Target, the bacterial large ribosomal subunit protein uL23: MDLDQVIIKPVITEKSTLIRDKQNKYVFIVDKKADKISIYKAIKNMFNVSPLKINVINVGGKLKRVRYKYGFTSSFKKAVITLKKGDKIAIFEGV

Starting nanobody, numbered sequentially along the chain: QVQLQESGGGLVQAGGSLRLSCAASGRTSSILAMAWFRQTPGKEREFVAAILWKINYALYADSVKGRLTISRGNAKNTVSLQMNVLKPDDTAVYYCAAQSAEKRGDELYWGQGTQVTVSS

Predicted complex (target, then binder):
């Protein structure tokens, strides 16, 4: 998998901002096929930091019914990246 | 090394628009993200907007959402900040910043700044 395709977007919420400030953790939406090794490499490539820990959360799609038709909502994968004390991603410190 | 040059500042009446531009030169292949910050005298620099280079994803401060838009410019290694419905509170020096693979993740390159003045 191309490293440029692993990270989809950052998660910027009140909750994610709190864990960034308190625990030096950063949350991203990543490609559903990404594993921890590829996420590690993508974070290092994108931000020039080396994660201490990567937690992966799979969020499944939901079945929806709309006007006699069925479809699934999108499923996605979250990555929670923990950085070493002293490491930060400067671009996010003002968000 | 990355060098950043801002342009497009000036004087504008409230409700008006400006478009700022920032051009990067030097080792531009190492750019990971570009951003705009602003500063008024006596206050610390305030984040305005950033764009993550490889995924073309924009982030905004809450105070500017819906009015300011960051995008990659037409020229290579350029970002712009479209500023609409400007308010006197938007008066500041606007600085371009870049996160580069040449620096640690906690460090940024900075431009010299461009003044934006919004009159009532």
């Amino acid at each position: 998998m191309d490293l440029d395709q692993v990270i989809i977007k950052p998660v910027i919420t009140e909750k994610s901002t709190l864990i960034r400030d308190k625990q030096n953790k950063y949350v991203f939406i990543v490609d559903k096929k990404a594993d921890k090794i590829s996420i590690y490499k993508a974070i290092k490539n994108m931000f020039n930091v080396s994660p201490l820990k990567i937690n992966v959360i799979n969020v499944g799609g939901k079945l929806k019914r709309v006007r006699y038709k069925y479809g699934f909502t999108s499923s996605f994968k979250k990555a929670v990246i923990t950085l070493k004390k002293g490491d930060k991603i400067a671009i996010f410190e003002g968000v | 090394q990355v060098q950043l040059q801002e342009s497009g500042g000036g004087l504008v009446q409230a409700g008006g628009s400006l478009r700022l531009s920032c051009a990067a030169s030097g080792r531009t292949s190492s750019i990971l993200a570009m951003a705009w910050f602003r500063q008024t005298p006596g206050k610390e620099r305030e984040f305005v907007a950033a764009i993550l280079w490889k995924i073309n994803y924009a982030l905004y401060a809450d105070s500017v959402k819906g009015r300011l838009t960051i995008s990659r410019g037409n020229a290579k290694n350029t970002v712009s900040l479209q500023m609409n419905v400007l308010k006197p509170d938007d008066t500041a020096v606007y600085y371009c910043a870049a996160q580069s693979a040449e620096k640690r993740g906690d460090e940024l390159y900075w431009g010299q700044g461009t003044q934006v003045t919004v009159s009532s």

All structures and binding outcomes here were predicted computationally, and none was measured.

## Mutant 1: L108S

Per the model, L108S probably lowered affinity relative to the starting design. L108, in the binder's CDR3, had packed against target A90, and with serine there the complex could not be modelled reliably. A small polar side chain presumably could not replace that hydrophobic contact.

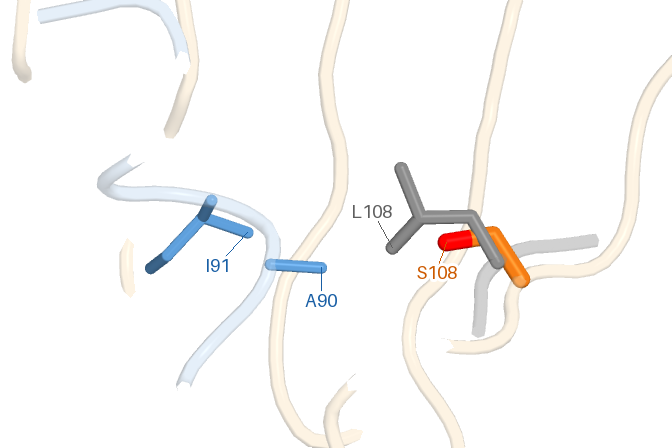
L108S beside target A90 and I91, with the old side chain in gray, the new one in orange and target residues in blue. The close-ups each come from a single predicted structure, whose polar contacts are dashed; the description keeps to bonds found in a majority of the models.

## Mutant 2: L59A

Carrying L59A, the binder was predicted to bind much like the starting design. In CDR2, leucine had rested on target F92, whereas alanine only grazed target I12. Binder A50 lost target I91, but binder L52 reached F92 and binder G105 gained a backbone hydrogen bond to target N48, perhaps compensating. The mutation was not kept.

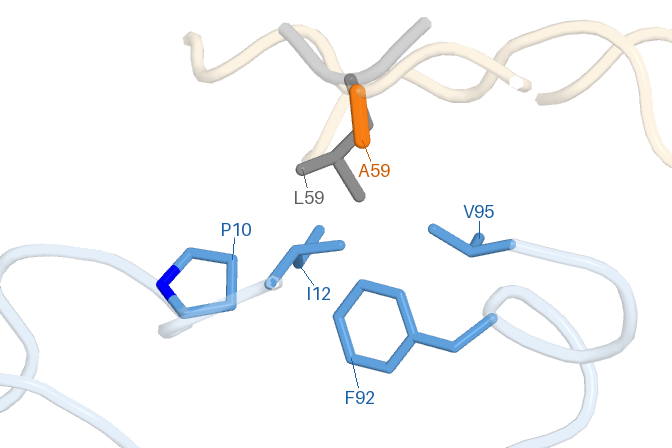
L59A with target P10, I12, F92 and V95.

## Mutant 3: D106S

After D106S, predicted affinity was higher. This CDR3 position kept its backbone hydrogen bond to target K88, and serine also packed against that residue. Binder L52 gained contact with target I91, while binder A35 and A50 lost it. A small neutral side chain may have settled against the target loop more easily than aspartate. This became the best design so far.

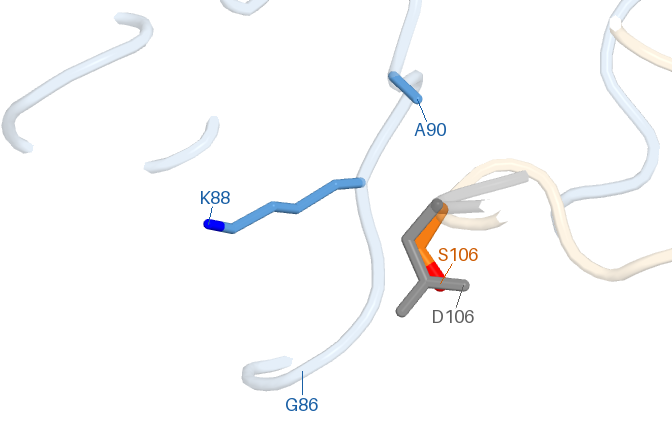
D106S with target G86, K88 and A90.

## Mutant 4: I55N and L59M

With I55N and L59M present, the binder's predicted hold loosened greatly. In CDR2, I55 had only brushed the target, including I7 and M46, while L59 had packed on target I12 and F92. The mutant gave no dependable pose, and neither mutation was tested alone, so the loss could not be assigned.

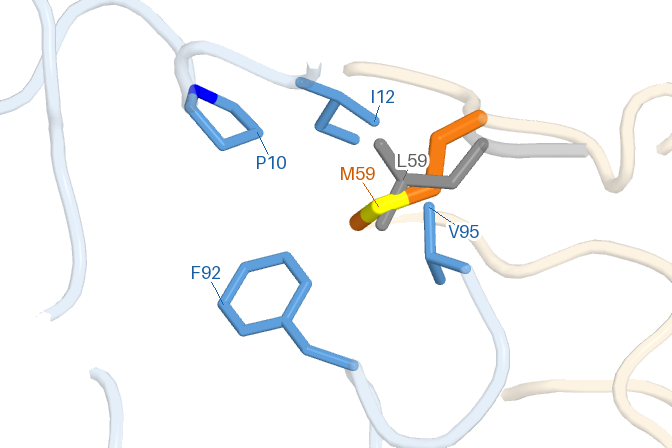
L59M with target P10, I12, F92 and V95.

## Mutant 5: L52E

L52E hurt predicted binding badly. Binder L52, in CDR2, had sat against target P10, F47 and I91, and glutamate left no credible model of the complex. Burying a carboxylate among these nonpolar residues would cost it its water without supplying a charged partner, a likely reason for the drop.

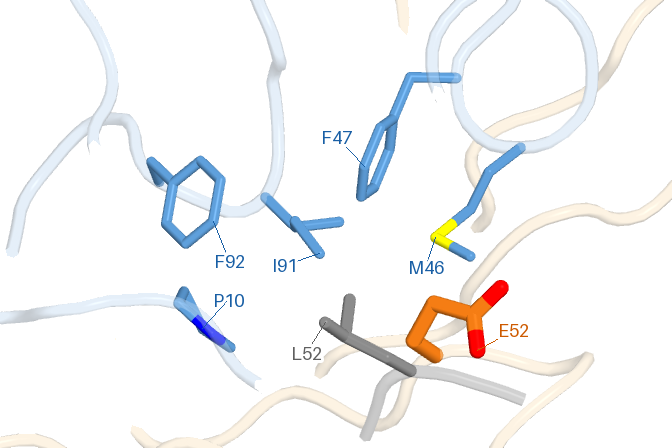
L52E with target P10, M46, F47, I91 and F92.

## Mutant 6: L52R and L59K

Compared with the best design so far, L52R with L59K produced far looser predicted binding. The two leucines had covered target P10, F47 and I91, and I12 and F92, respectively. No reliable pose emerged, plausibly because two positive charges now faced a hydrophobic surface, though this mutant could not separate their effects.

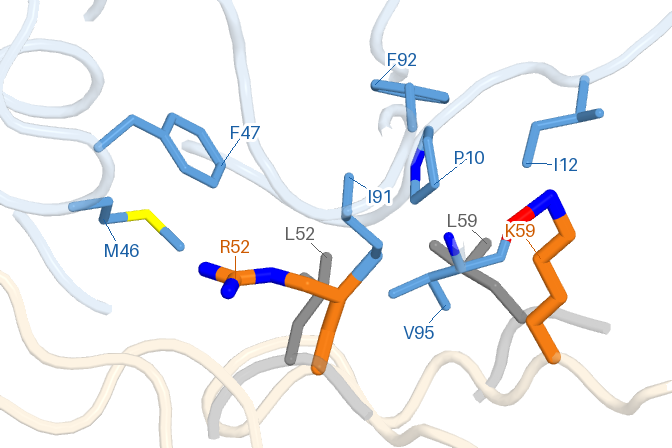
L52R and L59K with target P10, I12, M46, F47, I91, F92 and V95.

## Mutant 7: L108G

The model suggested that L108G sharply lowered affinity. Glycine removed the side chain that had packed on target A90, and the binder could no longer be placed with confidence. Together with L108S, this pointed to a need for nonpolar bulk here, and glycine's flexibility may have added to the cost.

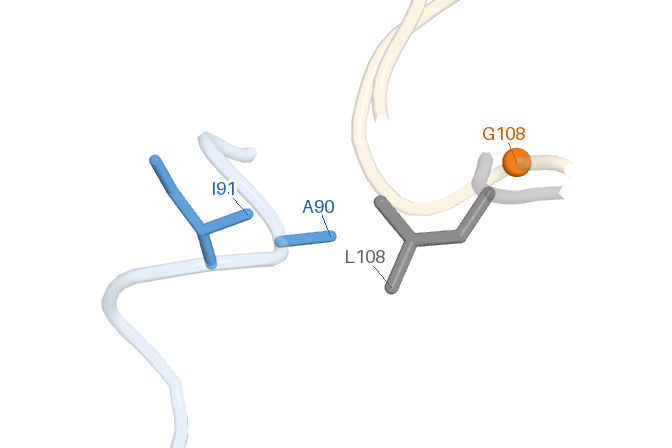
L108G, overlaid on the earlier design's pose, with target A90 and I91.

## Mutant 8: L52Y

Carrying L52Y, the binder was expected to bind far worse than the best design so far. Leucine's contacts with target P10, F47 and I91 gave way to an uncertain pose. Tyrosine is uncharged, so the site seemed selective for shape too: a rigid, hydroxyl-tipped ring may not have fitted.

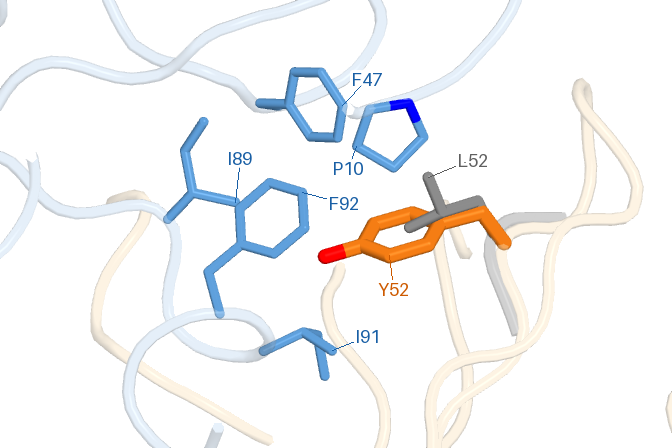
L52Y with target P10, F47, I89, I91 and F92.

## Mutant 9: A33V and Y57D

After A33V and Y57D, computed affinity was much lower. Binder A33, in CDR1, had touched target I91, and Y57, in CDR2, had lain against target K9 and P10. The mutant had no trustworthy pose. Valine may have crowded I91, or aspartate may have sacrificed the ring's packing, or both.

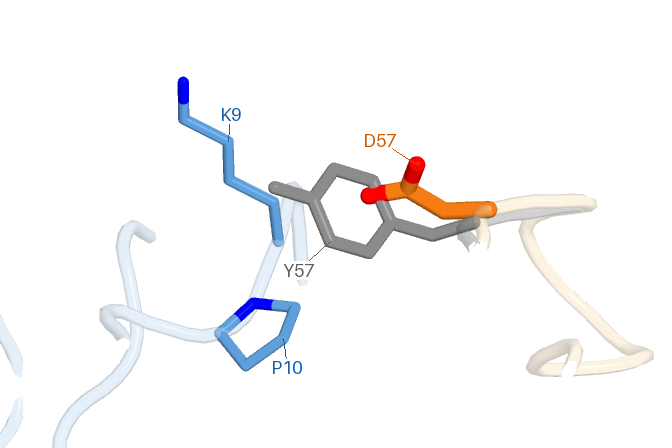
Y57D, overlaid on the earlier design's pose, with target K9 and P10.

## Mutant 10: L52R

With L52R alone, the modelled hold on the target weakened drastically. Leucine had packed on target P10, F47 and I91, while arginine yielded no convincing complex. This mutation was therefore enough to account for mutant 6. Acidic, basic and aromatic replacements had all fared poorly, suggesting a pocket suited to a compact aliphatic side chain.

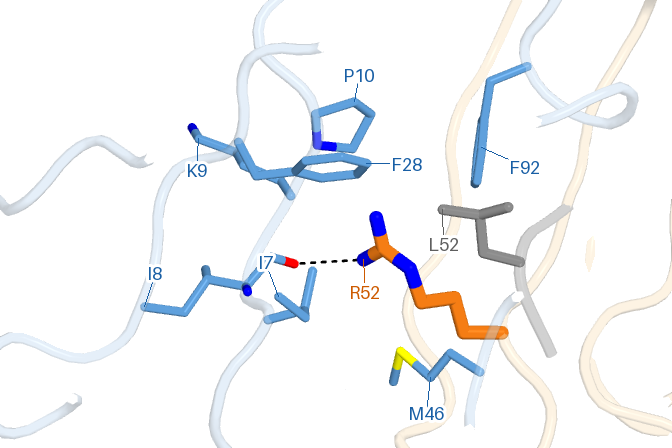
L52R with target I7, I8, K9, P10, F28, M46 and F92.

## Mutant 11: Y57M

Y57M reduced predicted binding. Methionine still packed on target K9 and P10, as tyrosine had, but binder L52 lost contact with target I91. A flat ring may have supported this part of CDR2 better than a flexible chain did.

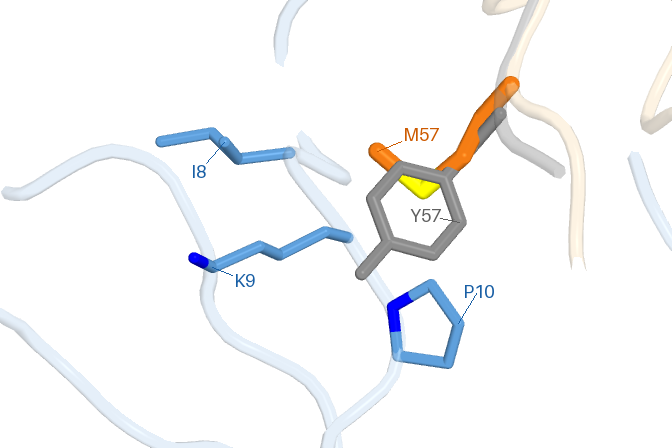
Y57M with target I8, K9 and P10.

## Mutant 12: G105L

Against the best design so far, G105L gave looser computed binding. In CDR3, leucine kept glycine's backbone hydrogen bond to target A90 and added packing on target V49, D87 and K88. However, binder Q99 and K103 lost their hydrogen bonds to the target's F47 backbone and N48, respectively, and binder A50 replaced L52 on target I91. The bulky side chain probably displaced its neighbors.

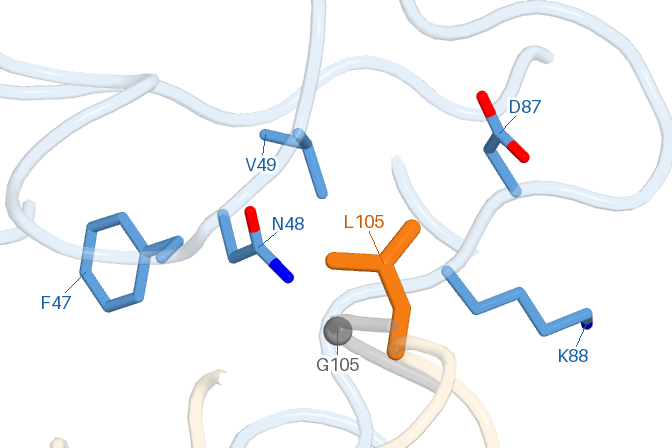
G105L with target F47, N48, V49, D87 and K88.

## Mutant 13: A33S

According to the model, A33S probably boosted affinity. Serine packed on target I91 just as alanine had, and no new hydrogen bond appeared, so the contacts did not explain the gain. A33S joined D106S in the best design so far.

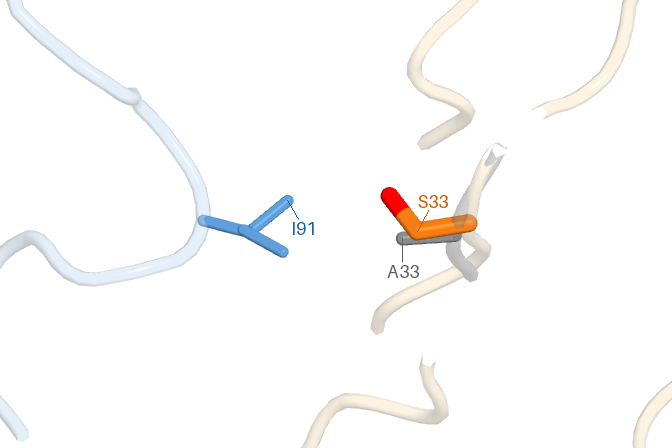
A33S with target I91.

## Mutant 14: G105S

Carrying G105S, the binder was predicted to bind better than the best design so far. Glycine had made backbone hydrogen bonds to target N48 and A90. Serine kept only the latter, but packed on target V49 and hydrogen-bonded to the backbone of target K88. Binder K54 lost its salt bridge to target D4 and its hydrogen bond to target N45. Unlike leucine, serine seemed small enough to add contacts without disturbing the rest of CDR3, and it was carried forward.

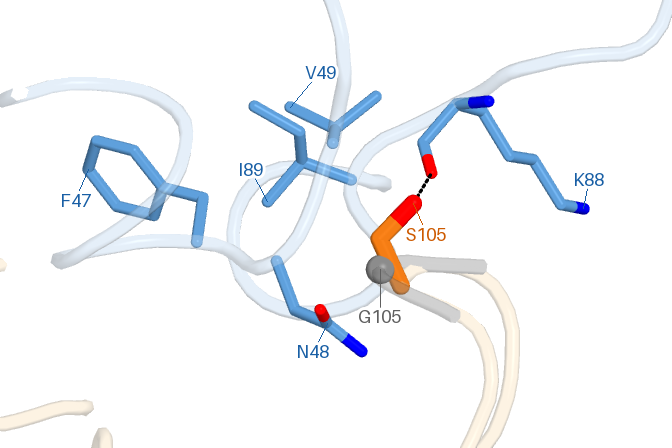
G105S with target F47, N48, V49, K88 and I89.

## Mutant 15: L59F and R104H

After L59F and R104H, modelled affinity was higher. Phenylalanine retained leucine's packing on target I12 and F92 and extended it to V95. In CDR3, arginine had been only skimming target G86 and D87, whereas histidine packed against D87 and hydrogen-bonded to it. Either the wider hydrophobic coverage or the closer polar contact could have helped, and both mutations entered the best design so far.

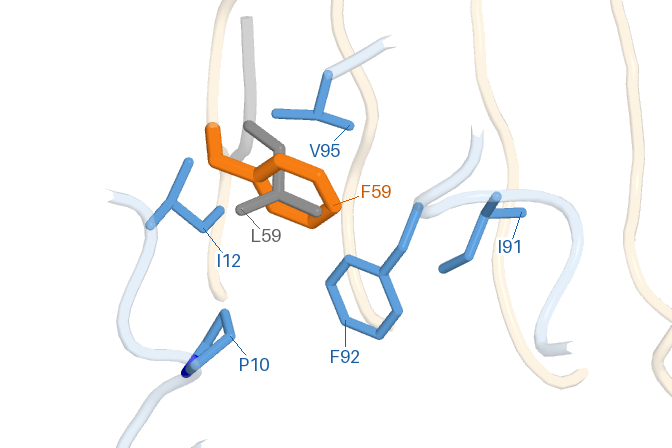
L59F with target P10, I12, I91, F92 and V95.

## Mutant 16: K54R

With K54R present, the binder's predicted hold stayed about the same. In CDR2, lysine had packed on target D4, N45 and M46. Arginine kept the last two contacts and formed a salt bridge with D4. Such a pair may gain little when water competes for both charges, and the mutation was not adopted.

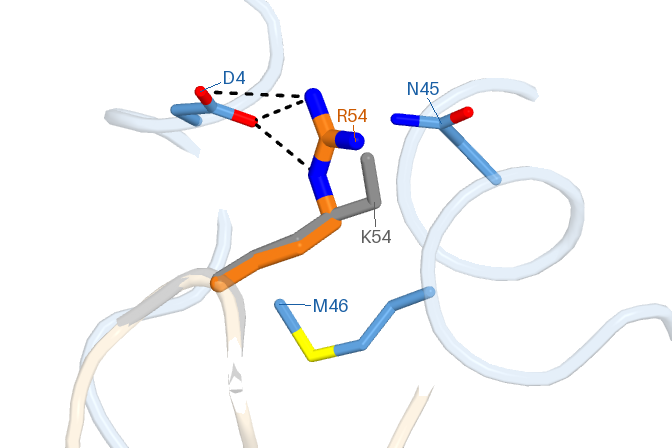
K54R with target D4, N45 and M46.

## Mutant 17: L32T

L32T hurt computed binding severely. In CDR1, leucine had packed on target M46 and F47. Threonine still touched M46 and hydrogen-bonded to its backbone, but no longer reached F47. Binder I55 also lost M46, while binder K54 gained a salt bridge to target D4. The new polar contacts apparently could not make up for the lost hydrophobic packing.

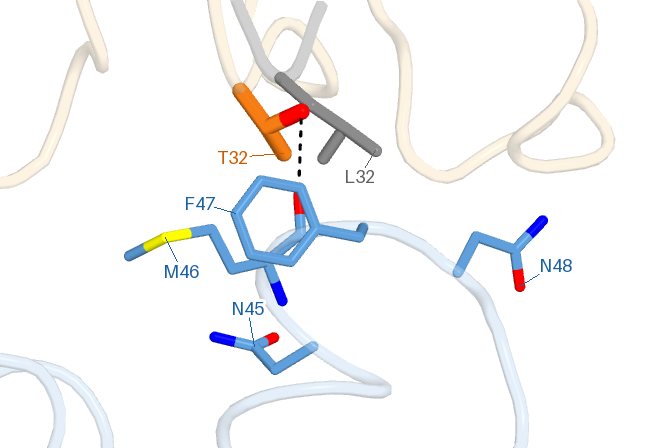
L32T with target N45, M46, F47 and N48.

## Mutant 18: K54R and A101P

Relative to the best design so far, K54R with A101P produced roughly equivalent predicted binding. Arginine again formed a salt bridge with target D4, this time without lysine's packing on N45 and M46. In CDR3, proline kept alanine's backbone hydrogen bond to target N48 and added packing there. Since K54R alone had changed little, proline seemed merely tolerated, and neither mutation was kept.

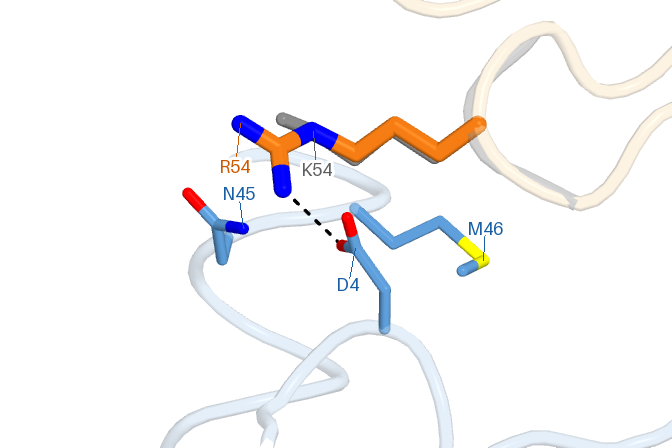
K54R with target D4, N45 and M46.

## What the predictions favored

The best design overall was mutant 15, carrying A33S, L59F, R104H, G105S and D106S. It had a confidently modelled interface and was predicted to bind far better than the starting design.

Final sequence: QVQLQESGGGLVQAGGSLRLSCAASGRTSSILSMAWFRQTPGKEREFVAAILWKINYAFYADSVKGRLTISRGNAKNTVSLQMNVLKPDDTAVYYCAAQSAEKHSSELYWGQGTQVTVSS

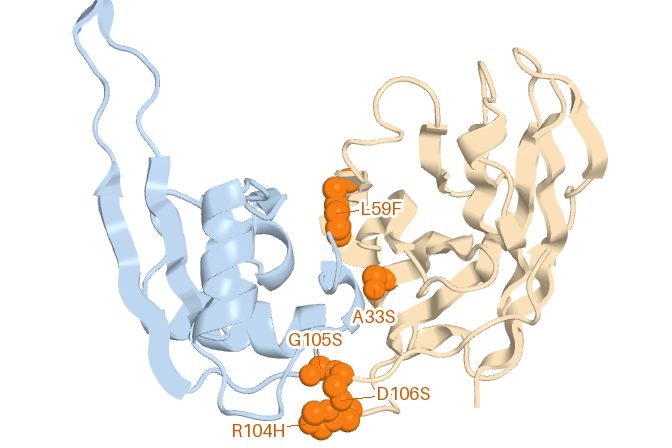
The final complex, with the target in pale blue, the binder in pale orange and side chains that differ from the start as orange spheres.

The predictions favored hydrophobic coverage of the target by three binder leucines: L32 on M46 and F47, L52 on P10 and F47, and L108 on A90. Tyrosine at binder position 57 suited target K9 and P10 better than methionine. Binder position 59 tolerated alanine, and phenylalanine there covered target I12, F92 and V95, although its benefit was never separated from that of H104 on target D87.

In CDR3, the models favored small serines at 105 and 106, bonded to the backbone of target K88 and A90, alongside intact hydrogen bonds from binder Q99, A101 and K103 to target F47 and N48. Serine was also preferred to alanine at binder position 33, against target I91.

The binder changes to avoid, on these predictions, were charged or aromatic residues at 52, smaller or polar ones at 32 and 108, and bulk at 105. Added salt bridges to target D4 brought no evident gain, and new contacts did not pay when they came at the expense of the central packing or the CDR3 hydrogen bonds.